The target was an Hpt domain-containing protein from Thiomicrospira.

Target sequence: MSQPLNFKTLTHLKSVIGDSLAPILRTYLEITPPLVKELEAAIKQANAAEIKRHAHTLKGSSANIGAIDLPSLCLEMEGLARNGDVKKAEALYLKVNQAYRELETAIEQYLTTQPN

Starting binder: SEEEDAGLPPEERKRHAEMRRVGRLMGSLVELVLEVSREPAKELIEFFREVYEKRFGKEAAEELVKKLRKLL

A model of the two together, with the target as the first chain:
Amino acid sequence: MSQPLNFKTLTHLKSVIGDSLAPILRTYLEITPPLVKELEAAIKQANAAEIKRHAHTLKGSSANIGAIDLPSLCLEMEGLARNGDVKKAEALYLKVNQAYRELETAIEQYLTTQPN
Amino acid sequence: SEEEDAGLPPEERKRHAEMRRVGRLMGSLVELVLEVSREPAKELIEFFREVYEKRFGKEAAEELVKKLRKLL
Repeated sequence: MSQPLNFKTLTHLKSVIGDSLAPILRTYLEITPPLVKELEAAIKQANAAEIKRHAHTLKGSSANIGAIDLPSLCLEMEGLARNGDVKKAEALYLKVNQAYRELETAIEQYLTTQPN
Repeated sequence: SEEEDAGLPPEERKRHAEMRRVGRLMGSLVELVLEVSREPAKELIEFFREVYEKRFGKEAAEELVKKLRKLL
């Protein structure tokens, strides 16, 4: 069973910053899809430095929102890029993209339960 | 920073943990936006200043914004 999002993390963030959480999550959803595509492009170009940079940023931002599967996959992607294993990074990208889409859906569902 | 919280009353430790949690979130989003463009990241930092100040006060927000602007 996939584990896209820890809703306890979002509940805690909501208790701290209130109504400001929703626009932050919407910003995340707006910015992130083109960056997932940039990761794919870096892999197709065998650009290990760019693969590592994009995976690192996706890992940190998704983890801080409470994502579970995506940051783990991004950590693995960073390791593959560090070792120059771009072929395995290409195969892993399919899982990264799927984990992002599941996270996106989970965040959208969370937002529908919120007043704003 | 968790070690710096040792000996503080429970409510102060909770407040400090919340500050770090929100600060890490805000920093990671600024880094994400910077992969796209510098000007939207500047706008995001000003929004984050307002959010952080409302919850944690002006001095804490000024410290956060200093750290965020170093990313630019």

All structures here were computed, and the binding outcomes are predictions drawn from them rather than measurements.

The first trial, L25Y, was predicted to bind far more weakly than the starting design. Leu25, on the binder's first helix, had rested against the target's Leu13 and Asn64. With tyrosine there was no reliable pose, possibly because the larger, polar-tipped ring did not fit that space.

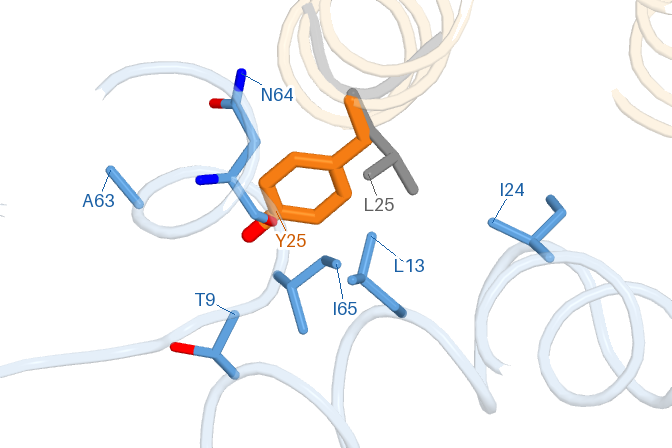
L25Y laid onto the earlier design's pose near target Leu13, Ile24 and Asn64, with the old side chain gray, the new one orange and target residues blue. In every panel, a dashed line is a polar contact in that particular model; a bond that most other predictions lack is treated as absent in the text.

With L32F, predicted affinity fell steeply. The binder's Leu32 had nestled among the target's Tyr28, Ile31, Leu35, Thr57 and Ser61. Phenylalanine kept the hydrophobic character but left the binding mode uncertain, which suggests that shape mattered here too.

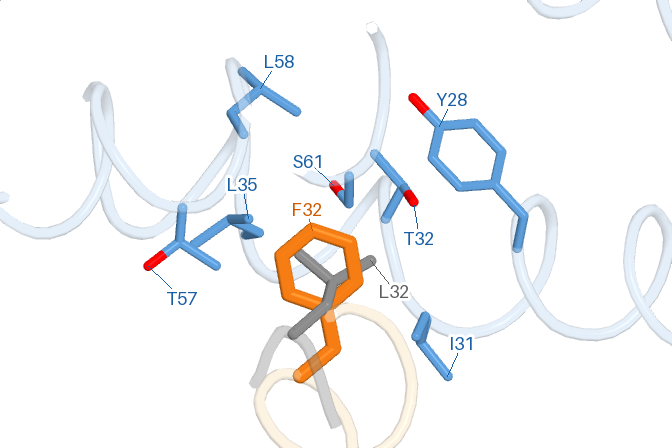
L32F among target Tyr28, Ile31, Leu35, Thr57 and Ser61.

R24E ranked about the same as the starting design, which remained the incumbent, the best so far. Binder residue 24 made a backbone hydrogen bond to the target's Asn64 both before and after. A bond through the main chain can survive even a reversal of side-chain charge.

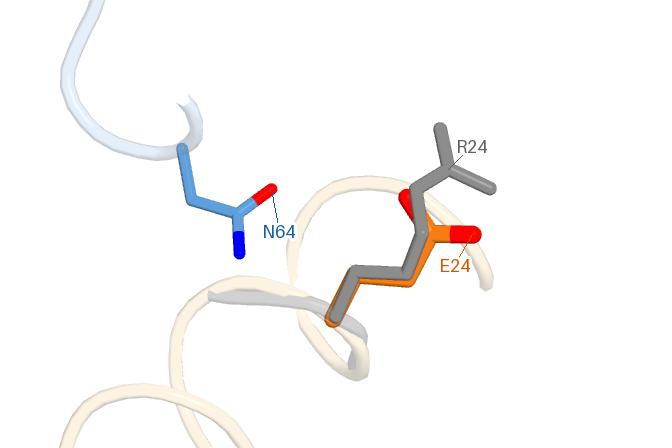
R24E beside target Asn64.

The modelled interaction got weaker with E35K. Lysine still leaned on the target's Leu35 and Thr57, but lost the glutamate's hydrogen bonds to His54 and Thr57. New contacts elsewhere, from binder Glu18 to target His12 and binder Leu29 to target Ile24, did not compensate. A positive charge may have been unwelcome near the target's Arg53 and His54.

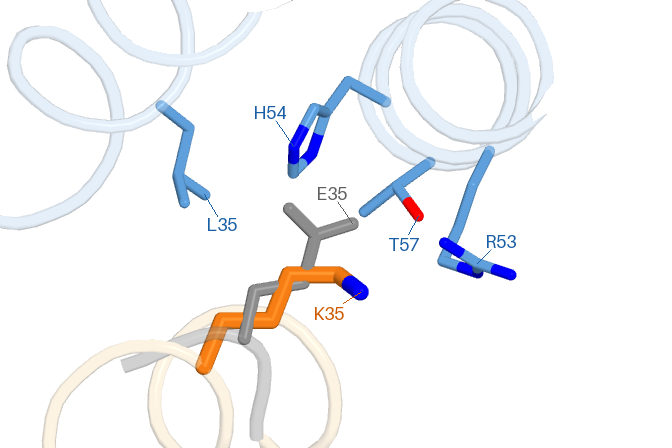
E35K with target Leu35, Arg53, His54 and Thr57.

L29Y ranked far worse. The binder's Leu29 had lain against the target's Tyr28, and the variant could not be placed with confidence. A broad, rigid ring was perhaps hard to accommodate between the helices.

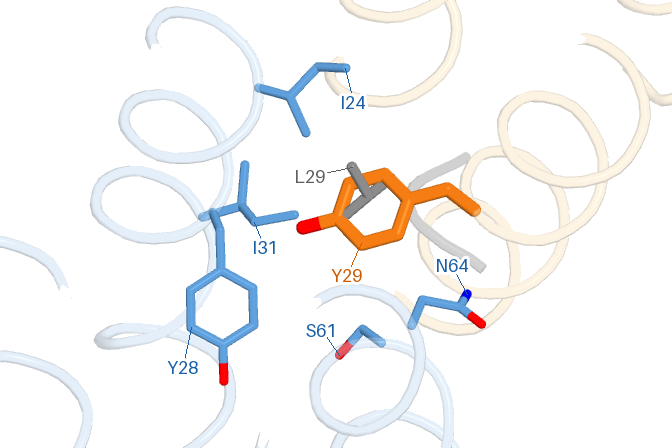
L29Y near target Ile24, Tyr28 and Ile31.

F48R, on the binder's second helix, caused a large drop in predicted affinity. Phe48 had covered the target's Ile24, whereas arginine gave no dependable complex. The likely cost was trading a nonpolar contact for a charged group that prefers water.

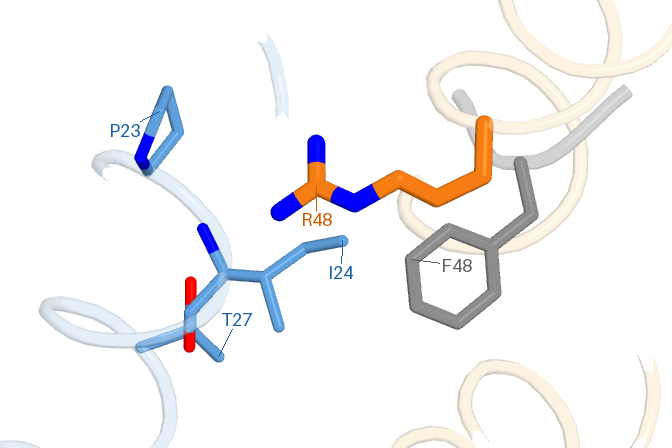
F48R beside target Pro23, Ile24 and Thr27.

R55K left predicted binding essentially unchanged and was not adopted. Lysine kept the arginine's contact with the target's Val16 but dropped its hydrogen bond to that residue's backbone. The bond apparently added little.

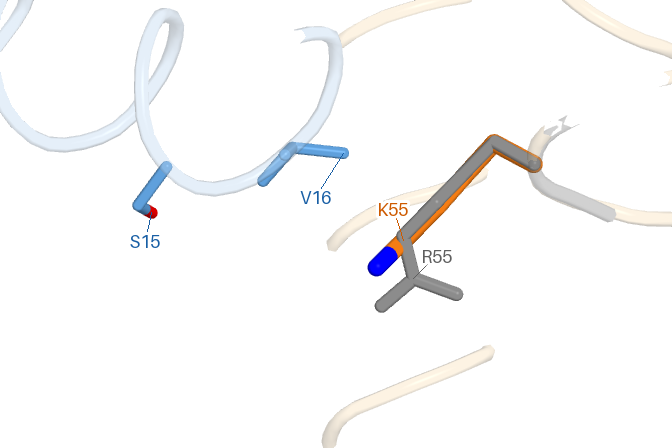
R55K next to target Ser15 and Val16.

The modelled interface deteriorated with F56M. The binder's Phe56 had also pressed against the target's Val16, and with methionine the pose became doubtful. A flexible chain may have been a poor substitute for the ring's flat surface.

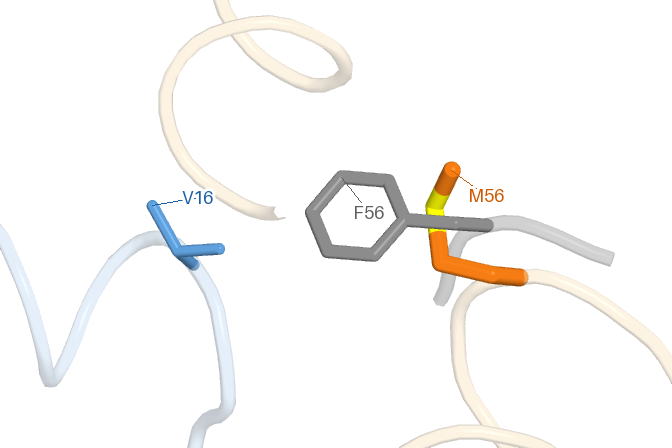
F56M beside target Val16.

E35M was predicted to bind more tightly and became the incumbent. Methionine gave up the glutamate's hydrogen bonds and instead packed against the target's Leu35, His54 and Thr57. Since lysine had lost the same bonds, their loss alone could not explain its poorer result. This site seemed to favor a long, uncharged side chain, which pays less for leaving water.

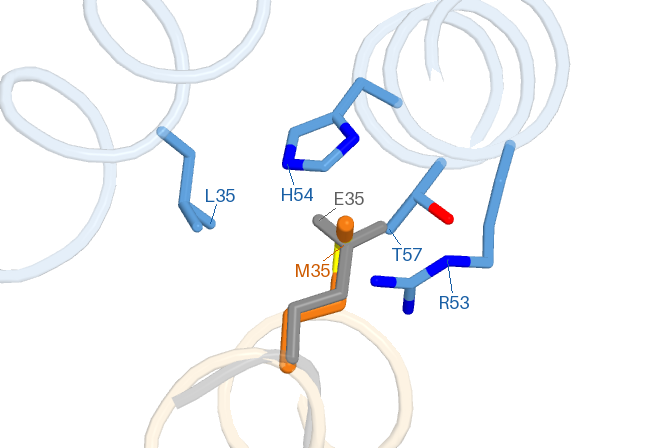
E35M with target Leu35, Arg53, His54 and Thr57.

Adding L29M raised predicted affinity again, and it too was carried forward. In the incumbent, Leu29 touched the target's Thr27 and Tyr28. Methionine kept both and reached target Ile24, which the binder's Leu25 now also met. A slender, flexible chain could plausibly follow this surface where tyrosine could not.

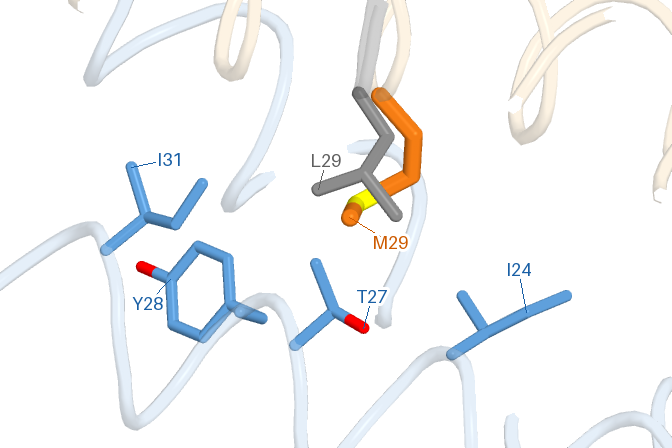
L29M among target Ile24, Thr27, Tyr28 and Ile31.

V51Y ranked far below the incumbent, now carrying E35M and L29M. Val51, on the binder's second helix, had sat against the target's Ile17 and Ser20. No trustworthy pose emerged with tyrosine, probably because it needed much more room.

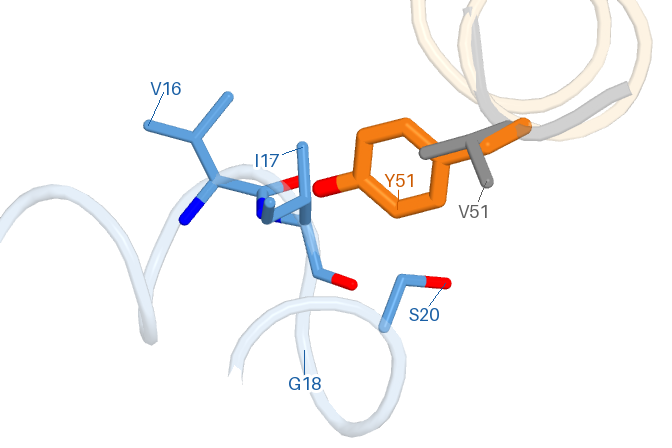
V51Y laid onto the earlier design's pose near target Val16, Ile17, Gly18 and Ser20.

With P40R, the modelled interaction got much weaker and the pose unreliable. Pro40, on the binder's second helix, had made no consistent contact with the target, so contacts did not explain this result. Proline restricts the backbone and may have helped set the angle between the binder's helices.

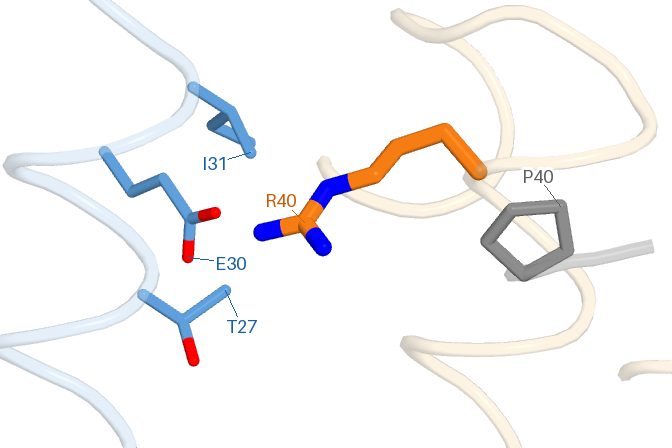
P40R with target Thr27, Glu30 and Ile31.

F47M was predicted to bind much more weakly. The binder's Phe47 had only grazed the target's Ser20, Pro23 and Ile24, yet methionine left no convincing complex. Such light contacts hardly accounted for the loss, and the ring may have been supporting the binder's own fold.

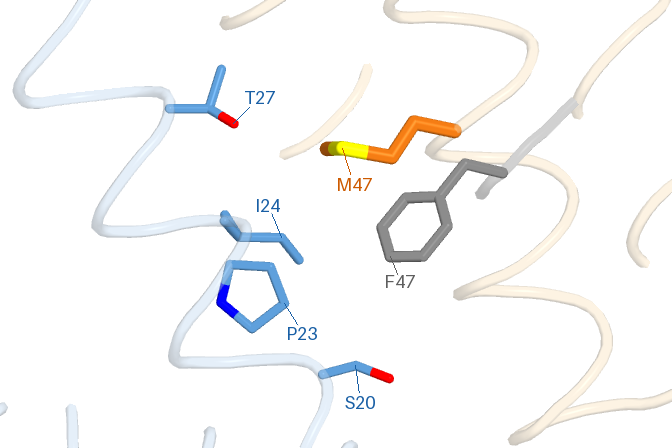
F47M near target Ser20, Pro23, Ile24 and Thr27.

Predicted affinity also fell sharply with V51L. Leucine is only one carbon larger than valine, but the fit against the target's Ile17 and Ser20 gave way to an uncertain pose. Together with the tyrosine result, this pointed to a tight limit on size.

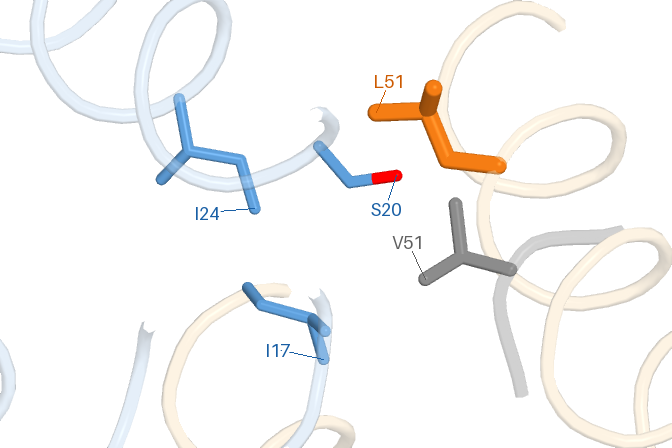
V51L beside target Ile17, Ser20 and Ile24.

The modelled interface improved with R21M, which joined E35M and L29M in the incumbent. On the binder's first helix, methionine touched the target's His12 and Leu13 just as arginine had, while binder Glu18 gained a hydrogen bond to His12. Removing a charge beside the nonpolar Leu13 may have helped, and Glu18 may have been left freer to meet the histidine.

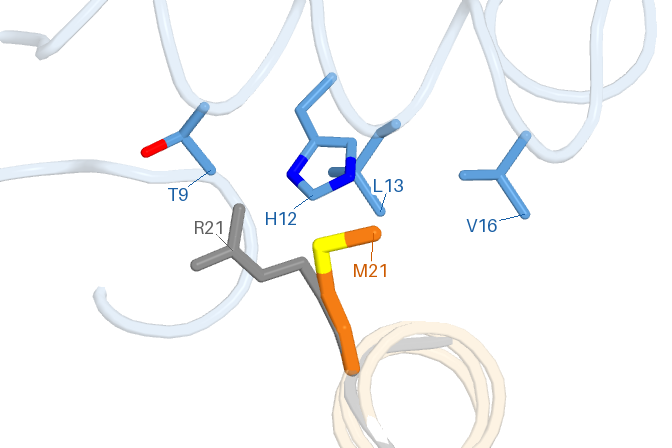
R21M with target Thr9, His12, Leu13 and Val16.

L32T ranked worse and was set aside. Threonine kept the target's Ile31 and Leu35 but no longer reached Tyr28, Thr57 or Ser61. Elsewhere, binder Leu25 gained target Ile65, and binder Met29 and Val33 gained target Ile31. Against that, the binder lost Glu18's bond to His12, Val22's contact with Val16 and Leu25's with Ile24. Threonine seemed too small and polar for a pocket where phenylalanine had seemed too bulky.

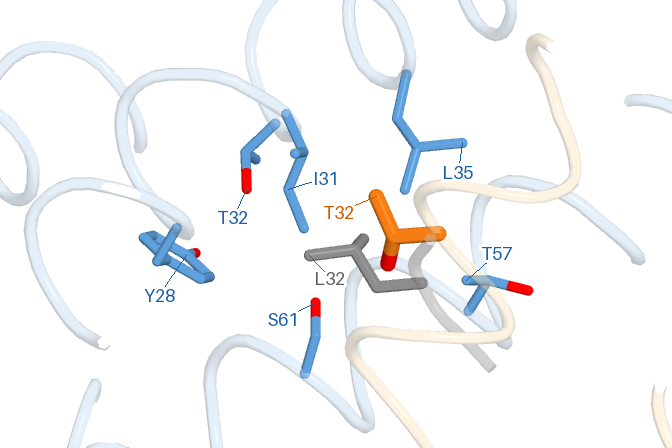
L32T among target Tyr28, Ile31, Leu35, Thr57 and Ser61.

The best design overall carried R21M, L29M and E35M. It ranked far better than the start, and its interface was predicted with confidence.

Final binder: SEEEDAGLPPEERKRHAEMRMVGRLMGSMVELVLMVSREPAKELIEFFREVYEKRFGKEAAEELVKKLRKLL

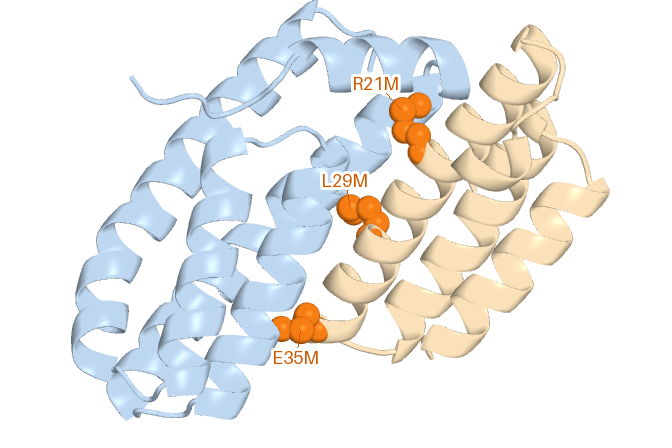
The whole final complex, with the target pale blue, the binder pale orange and the side chains that differ from the start as orange spheres.

For this target, the predictions favored closely fitted, mostly nonpolar side chains. On the binder's first helix, that meant leucine at 25 against target Leu13, Ile24 and Asn64, and leucine at 32 in the pocket lined by target Tyr28, Ile31 and Leu35. Methionine was preferred at 21, facing target His12 and Leu13; at 29, facing Ile24, Thr27 and Tyr28; and at 35, facing Leu35, Arg53, His54 and Thr57. Binder Glu18 and Ser28 supplied hydrogen bonds to target His12 and Asn64, though neither was varied.

On the second helix, the predictions favored a compact valine at 51 against target Ile17 and Ser20, and phenylalanines at 48 and 56 against target Ile24 and Val16. Binder Pro40 and Phe47 were worth keeping despite little direct contact, while positions 24 and 55 each tolerated the one mutation tried. The models argued against aromatic rings at binder positions 25, 29 and 32, a small polar residue at 32, anything larger than valine at 51, and positive charge at 35 or 48.